# Nanobody design against an Actinomycetes cupin domain-containing protein

Target sequence: MTSGSWPKRRSPPSQWPPRRRRRSVTIAKSQEGEGAVSGKSAVVVPAAEGKVEVQPWGKLVWFVSGPQESSETMTVGRCYISPNQQNGRHYHPNCDEVLHVLQGEIEHSAGDERVIMRAGDTISIPAKVIHNARNLGAEEAVMVISFSSPYREAIGE

Starting nanobody, numbered sequentially along the chain: EVQLVESGGGVVQPGGSLRLSCAASGSTISNSVMAWYRQAPGKQRELVALITARGKIISADSVKGRFTISRVNAKDTVYLQMNSLRPEDTALYYCYMLEPAGPYYLAYWGQGTLVTVSS

Structure prediction before any mutation:
């Protein structure tokens, strides 16, 4: 029996929050010495406008990525894990991951190693290392997750 | 099973043109990032051009102005128009697809189509 006792189902595409007016910030280009760089500007992604991907164990919320057309170099989101739940073991063939705990206590696996992480702790996970996080606490665990590719690949064990 | 099948490679003179095609089966491409990569002998595989599901294009500096990626979602097909070909464009060209799949993002690669530019 798989670890998920619920029927398998795909996250529906319509779970994105309703489209909202983005707030934009134009940053002065004082740091560009050469002048040939085309019109990229900083963009604020409000917390409520992240792309939500609901899972049986919690959710992922994406703020910045290549598919969202907001970065050419990285992916950034949040991972929420419900009490006593864990995400599936997986790996990223094409990018490193940095995970920083904002709230809660997790047991993080990486390869054959397991480590307890609490709010304020950070782990760096090289590409191709199988990993996951299990929420040890009674409250929702919240992590910032970032990746060294705008087109993050993610493959289950 | 998702498969990507490239076609359109061949031998061409410098300055010539080729159009590569990549037909996807087993899934639609409408929600996926699509790209062309190439690998010359003795070199690492490199991105040539990429197109997002919403149509944003990113191209390697070495091919800007000469190569154009496009997609036709209704045919589940991606194209690479290659103009003004140079000997250094000689490589095996691979189609790439990044498909969202629940909590995962699955990469698929074609087997490649050979482009040879020689005088």
């Amino acid at each position: 029996m798989t670890s998920g006792s619920w029927p398998k189902r795909r996250s529906p595409p319509s779970q994105w929050p309703p489209r909202r007016r983005r707030r934009s910030v134009t940053i002065a280009k004082s740091q560009e010495g050469e002048g040939a760089v085309s019109g990229k500007s900083a963009v604020v992604v409000p917390a409520a406008e992240g792309k939500v991907e609901v899972q049986p164990w919690g959710k992922l919320v994406w703020f910045v990525s290549g598919p969202q057309e907001s970065s050419e170099t990285m992916t950034v989101g949040r991972c929420y894990i419900s009490p006593n739940q864990q995400n599936g073991r997986h790996y990223h063939p094409n990018c490193d991951e940095v995970l920083h705990v904002l709230q809660g206590e997790i047991e993080h696996s990486a390869g054959d190693e397991r480590v307890i992480m609490r709010a304020g702790d950070t782990i760096s996970i090289p590409a191709k290392v199988i990993h996951n996080a299990r929420n040890l606490g009674a409250e929702e665990a919240v992590m910032v997750i970032s990746f060294s590719s705008p087109y993050r690949e993610a493959i289950g064990e | 099973e998702v498969q990507l099948v490239e076609s359109g490679g061949g031998v061409v003179q410098p300055g010539g043109s080729l159009r590569l095609s990549c037909a996807a089966s087993g899934s639609t491409i409408s929600n996926s990032v699509m790209a062309w990569y190439r690998q010359a002998p003795g070199k690492q595989r490199e991105l040539v051009a990429l197109i997002t599901a919403r149509g944003k294009i990113i191209s390697a500096d070495s091919v800007k102005g000469r190569f154009t990626i496009s997609r036709v979602n209704a045919k589940d097909t991606v194209y690479l128009q290659m103009n003004s070909l140079r000997p250094e464009d000689t490589a095996l060209y691979y189609c790439y697809m990044l498909e969202p799949a629940g909590p995962y993002y699955l990469a698929y690669w074609g087997q490649g189509t050979l482009v040879t530019v020689s005088s």

All structures and outcomes here come from computation, not from measurement.

1. Is predicted binding gained or reduced with Arg54→Trp, which replaces a binder CDR2 residue lying against target Glu69? Greatly reduced. The nanobody can no longer be placed reliably on the target. A flexible, positive side chain probably suits this acidic loop better than a bulky ring.

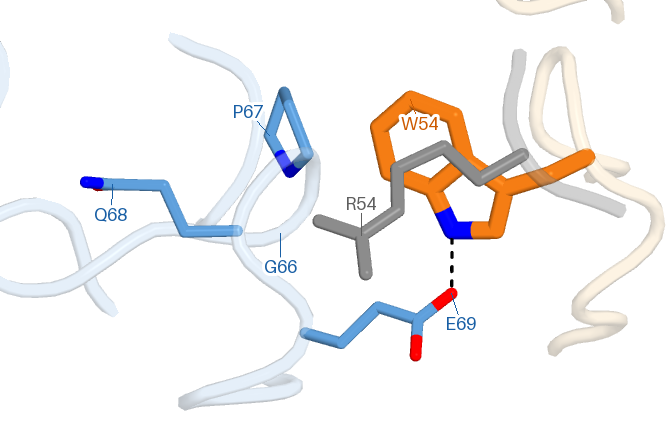
Arg54→Trp near target Pro67 and Glu69, with the old side chain gray, the new one orange and target residues blue. Here and below, any dashes link polar atoms that lie close in one sampled model; some don't hold up in repeat predictions, and the text doesn't count them.

2. Binder Leu98, in CDR3, rests on target Tyr151 and Glu153. Is Leu98→Val expected to be affinity-enhancing, affinity-reducing or affinity-neutral? Strongly affinity-reducing. No dependable model of the complex emerges. Valine may be too short to reach the surface that leucine covers.

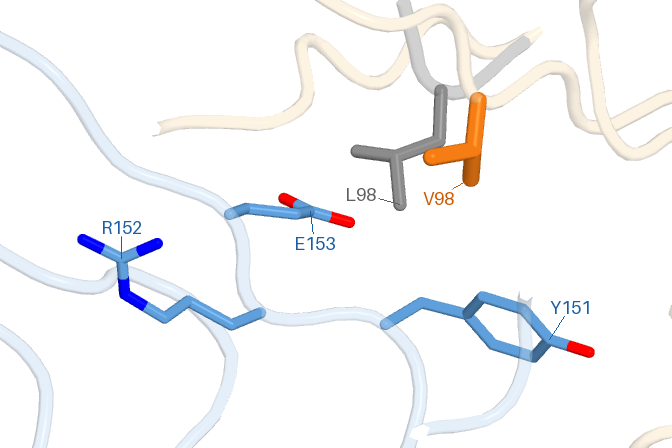
Leu98→Val beside target Tyr151, Arg152 and Glu153.

3. In CDR3, binder Tyr105 hydrogen-bonds to target Glu53, touches Arg152 and Glu153, and pairs backbones with Ala154. Is Tyr105→Trp predicted to strengthen or weaken binding? To strengthen it, making this design the current lead. Tryptophan keeps the backbone hydrogen bond and trades the other contacts for target Pro67, whose nonpolar ring plausibly suits a broad aromatic face.

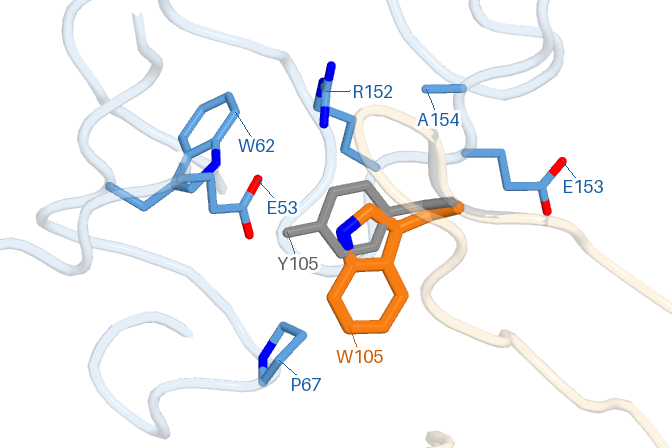
Tyr105→Trp among target Glu53, Pro67, Arg152, Glu153 and Ala154.

4. Binder Ala107, in CDR3, contacts target Glu153. Does Ala107→Pro undermine the current lead's predicted binding? No, it improves it greatly and is carried forward. Proline touches both Glu153 and Ile155 of the target. Binder Leu106 also settles against Ile155, and binder Pro103 gains a backbone hydrogen bond to target Arg152. The ring may hold CDR3 in a shape that fits this stretch.

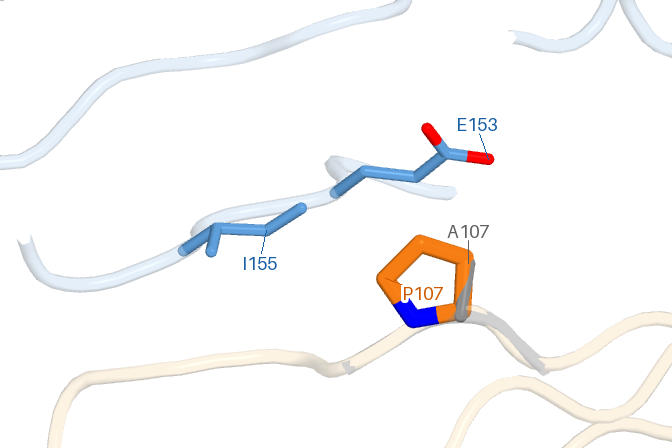
Ala107→Pro by target Glu153 and Ile155, with the old binder overlaid on the new pose.

5. Binder Leu50, in CDR2, sits against target Tyr151. Is Leu50→Trp neutral for modelled binding? No, it is highly detrimental. Tryptophan still meets Tyr151, but the nanobody shifts. Binder Thr52 and Pro103 lose their hydrogen bonds to target Glu69 and Arg152, and binder Lys56 loses its salt bridge to target Glu72. The ring is probably too large for the space.

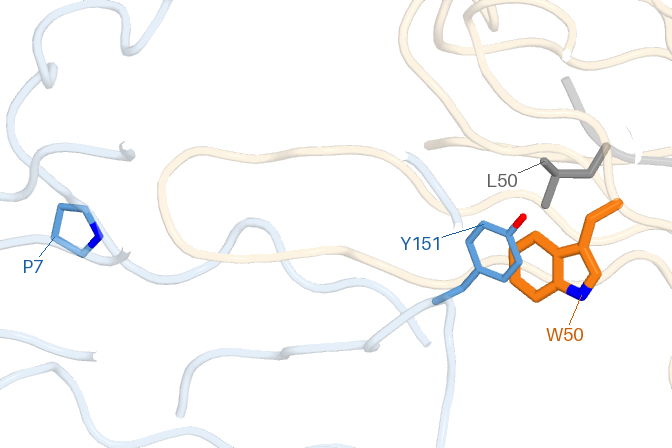
Leu50→Trp with target Pro7 and Tyr151.

6. Binder Glu99, in CDR3, has no lasting contact with the target. Does Glu99→Gln tend to improve or spoil predicted binding? It seems to do neither, so the current lead stays. Glutamine finds no steady partner either, suggesting that this charge matters little. The hydrogen bond from binder Pro103 to target Arg152 disappears without evident cost.

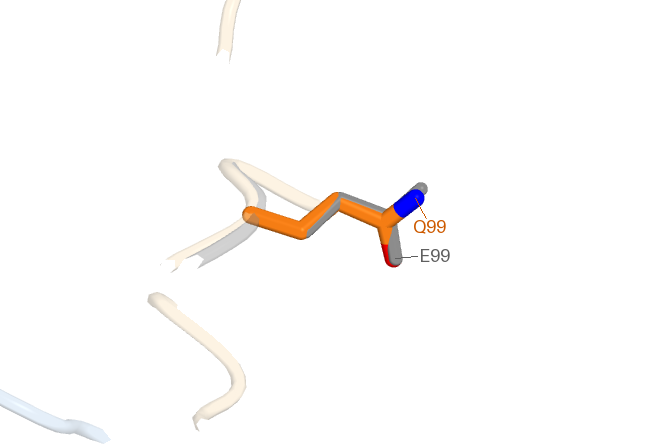
Glu99→Gln, with no target residue near enough to draw.

7. Is computed binding gained or reduced with Arg54→Val, at the binder arginine that touches target Glu69? Sharply reduced. Valine makes no consistent contact, and the nanobody moves. Binder Thr52 meets target Pro67 but loses its bond to Glu69, while binder Val33 leaves target Tyr151 and the Lys56 salt bridge to target Glu72 breaks. Together with the tryptophan result, this suggests that arginine's reach and charge help position CDR2.

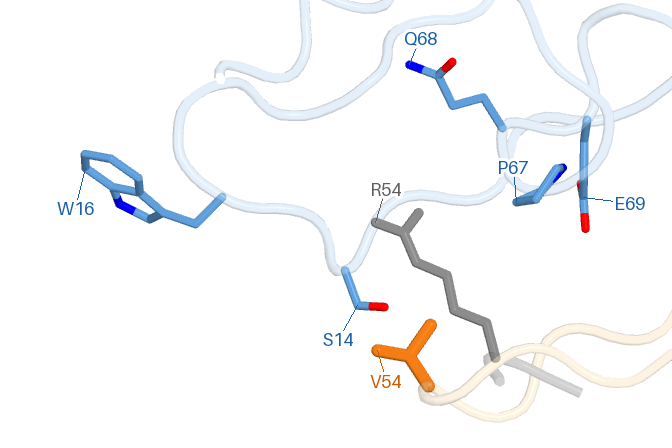
Arg54→Val near target Pro67, Gln68 and Glu69.

8. Leu50→Tyr changes the binder leucine that rests on target Tyr151. Would the predictions class it as affinity-enhancing, affinity-reducing or affinity-neutral? Markedly affinity-reducing. Contact with Tyr151 survives, but the binder is displaced and loses the same three polar links as with tryptophan. Aromatic bulk again seems hard to accommodate.

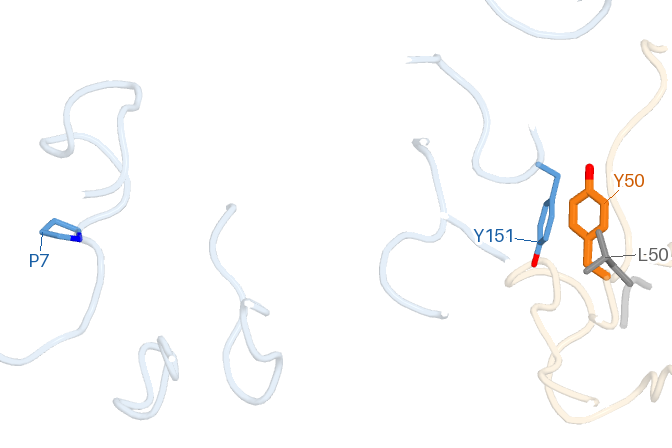
Leu50→Tyr with target Pro7 and Tyr151.

9. Binder Leu106, in CDR3, leans on target Ile155. Is Leu106→Gln predicted to strengthen or weaken binding? To weaken it greatly. Glutamine only grazes target Arg10, Ala154 and Ile155. In the altered pose, binder Tyr96 gains packing against target Glu153, but binder Lys56 loses its salt bridge. A polar amide is probably a poor partner for the hydrophobic isoleucine.

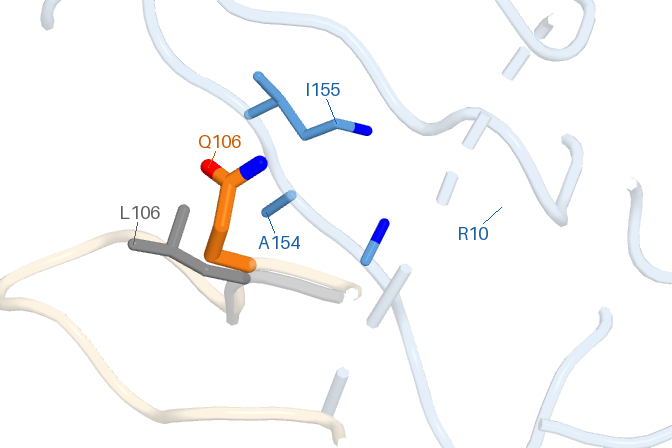
Leu106→Gln near target Arg10, Ala154 and Ile155.

10. Does Leu50→Asn, at the binder position touching target Tyr151, undermine the current lead's modelled binding? Yes, severely. The prediction yields no trustworthy arrangement of the two proteins. Since a small polar residue fares badly, as do large rings, the site appears to need both moderate size and nonpolar character.

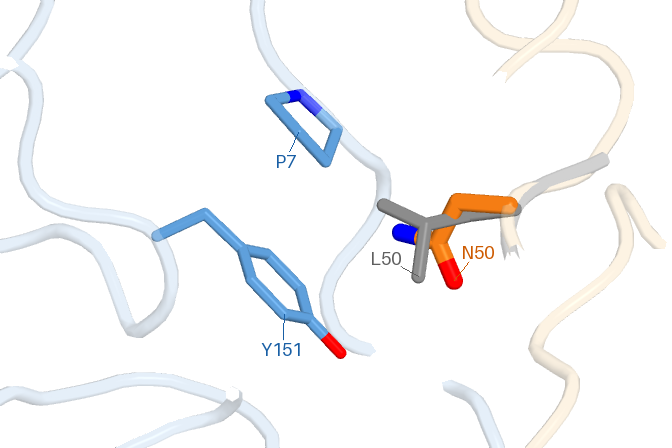
Leu50→Asn overlaid on the earlier pose, beside target Pro7 and Tyr151.

11. In the current lead, CDR2 residue Ile58 only brushes target Tyr151. Is Ile58→Thr neutral for predicted binding? No, it is beneficial, and the mutation is kept. Threonine touches Tyr151 just as lightly, but binder Thr52 now packs against that ring. The benefit may be indirect, with a smaller side chain letting its neighbour settle.

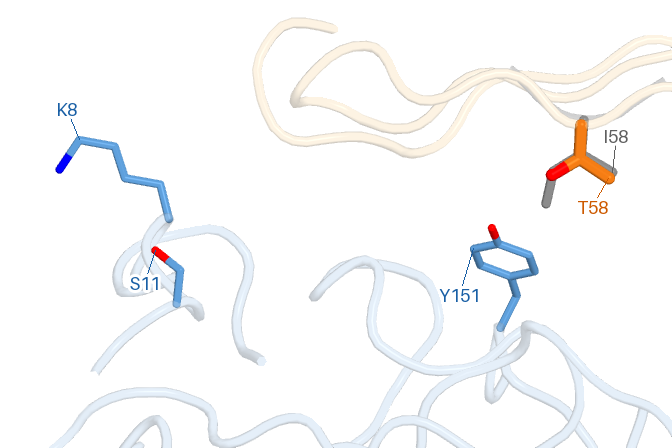
Ile58→Thr near target Lys8, Ser11 and Tyr151.

12. Does Leu98→Phe, where the binder meets target Tyr151 and Glu153, tend to improve or spoil computed binding? It spoils it badly. Phenylalanine keeps both partners and adds target Pro67 and Arg152, yet the pose changes and binder Thr52 loses Tyr151. The larger ring seems to gain its contacts at the expense of the surrounding fit.

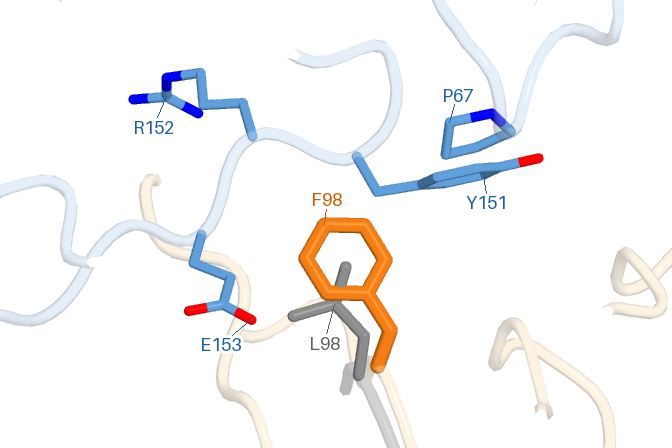
Leu98→Phe among target Pro67, Tyr151, Arg152 and Glu153.

13. Binder Val33, in CDR1, lies against target Tyr151. Is predicted binding gained or reduced with Val33→Thr? Reduced. Threonine has a similar shape and keeps the contact, so the likely cost is a hydroxyl replacing a methyl beside the aromatic ring.

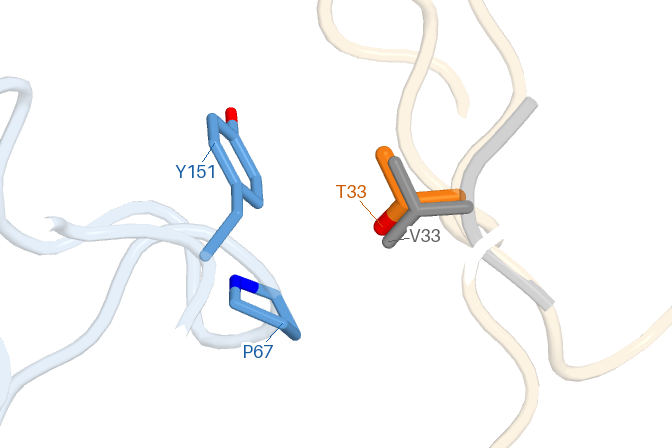
Val33→Thr beside target Pro67 and Tyr151.

14. Binder Pro107 contacts target Glu153 and Ile155. Is Pro107→Ile modelled as affinity-enhancing, affinity-reducing or affinity-neutral? Heavily affinity-reducing. The binder has no convincing placement on the target. Proline outperforms both alanine and isoleucine, which points to its compact ring and backbone constraint more than to hydrophobicity.

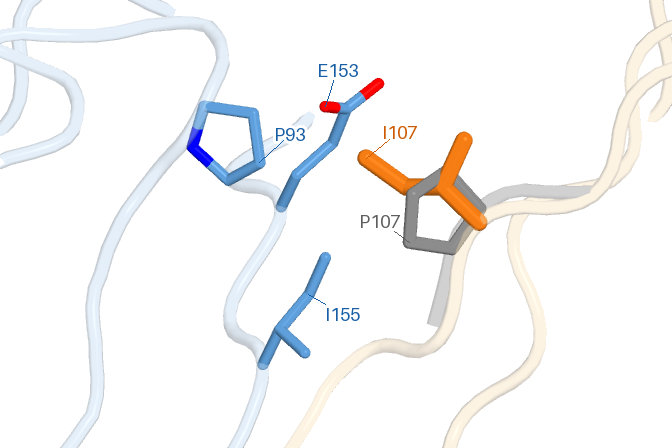
Pro107→Ile overlaid on the earlier pose, near target Pro93, Glu153 and Ile155.

15. Binder Tyr104, in CDR3, covers target His90, Ala154, Ile155 and Gly156. Is Tyr104→Arg predicted to strengthen or weaken binding? To weaken it greatly. Arginine retains the other partners but loses His90, and the binder repositions. A new salt bridge from binder Arg54 to target Glu69 does not compensate. A flat ring probably fits these target strands better than a flexible, charged chain.

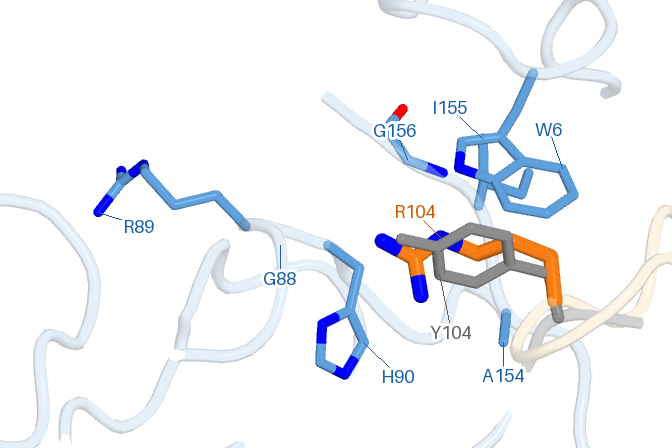
Tyr104→Arg by target His90, Ala154, Ile155 and Gly156, with the old binder overlaid on the new pose.

16. Binder Pro103, in CDR3, touches target Gln55 and makes a backbone hydrogen bond to Arg152. Does Pro103→Asp undermine the current lead's expected binding? Yes, by a wide margin. Aspartate keeps Gln55 but loses the bond, while binder Tyr96 gains packing on target Glu153. Glu99→Gln loses that bond harmlessly, so a looser loop or the added negative charge is a likelier cause.

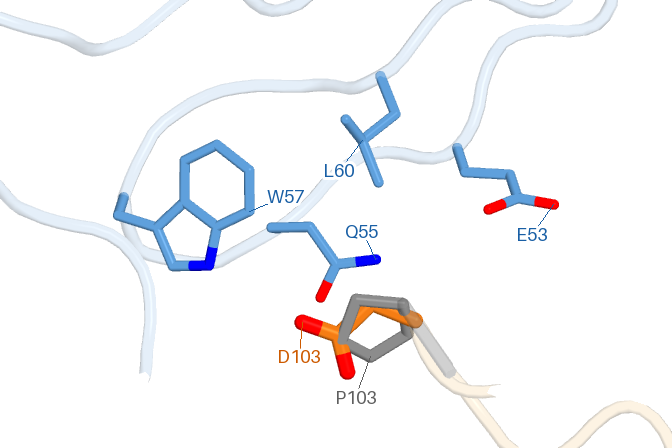
Pro103→Asp near target Glu53, Gln55, Trp57 and Leu60.

17. Is Leu106→Gly, at the binder residue resting on target Ile155, neutral for predicted binding? No, it is detrimental. Glycine gives up that packing and forms a backbone hydrogen bond with target Ala154. Binder Val33, Tyr96 and Pro100 gain contacts with target Pro67, Glu153 and Lys51 respectively, while binder Thr52 leaves target Tyr151. These gains may partly offset the missing leucine, making the setback smaller than with glutamine.

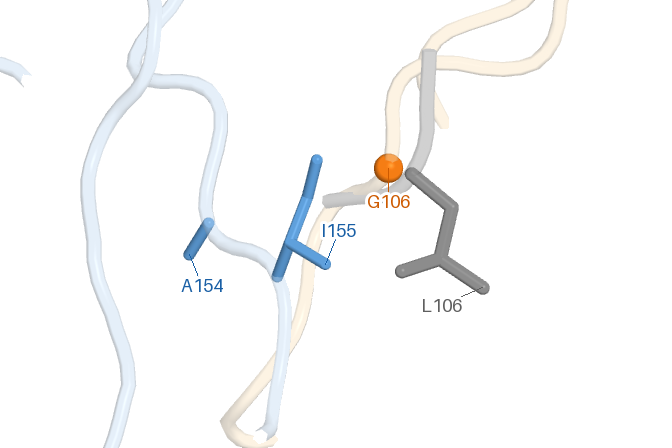
Leu106→Gly beside target Ala154 and Ile155.

18. Does Leu98→Glu, replacing the binder leucine against target Tyr151 and Glu153, tend to improve or spoil modelled binding? It spoils it severely. No reliable complex is predicted. Burying a negative charge next to Glu153 is probably unfavourable, and all the replacements tried here suggest a site suited to leucine's size and lack of polarity.

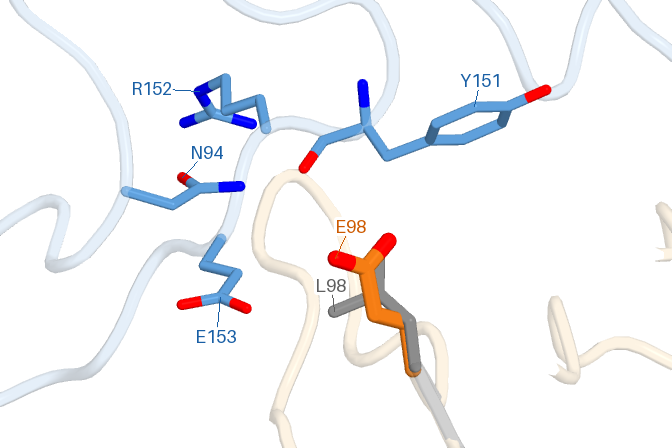
Leu98→Glu overlaid on the earlier pose, near target Tyr151, Arg152 and Glu153.

The best design overall is Ile58→Thr + Tyr105→Trp + Ala107→Pro. Its predicted binding is far better than the starting nanobody's, and its interface is modelled with confidence.

Final sequence: EVQLVESGGGVVQPGGSLRLSCAASGSTISNSVMAWYRQAPGKQRELVALITARGKITSADSVKGRFTISRVNAKDTVYLQMNSLRPEDTALYYCYMLEPAGPYWLPYWGQGTLVTVSS

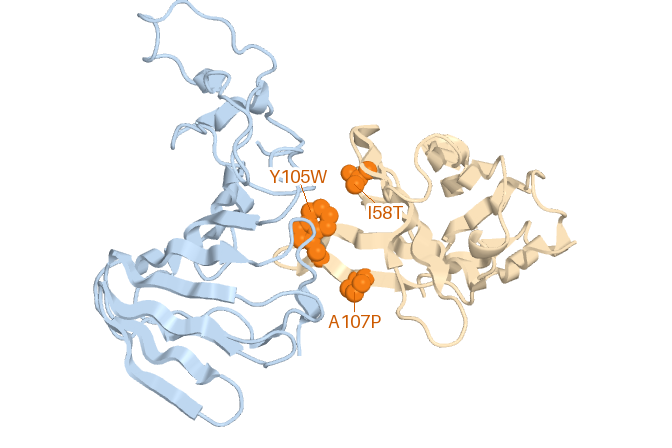
The whole final complex, with the target pale blue, the binder pale orange and the mutated side chains as orange spheres.

The predictions favor a closely fitted, mostly nonpolar cluster around target Tyr151, formed by binder Val33, Leu50 and Leu98. Polar replacements fare worse at all three, as do aromatic rings at 50 and 98 and the shorter valine at 98. In CDR2, they favor threonine over isoleucine at 58 and arginine at 54, although neither is a firm contact in the final model. Binder Thr52 and Lys56 hydrogen-bond to target Glu69, and binder Tyr96 to target Glu153, but alternatives there are untested.

Along target residues 152 to 156, the predictions favor a CDR3 with prolines at 103 and 107, tyrosine at 104 reaching target His90, tryptophan at 105 against target Pro67, and a hydrophobic leucine at 106 on target Ile155. They disfavor replacing those prolines, putting arginine at 104 or stripping the nonpolar side chain from 106. Extra contacts are not expected to help when they displace the rest of the binder.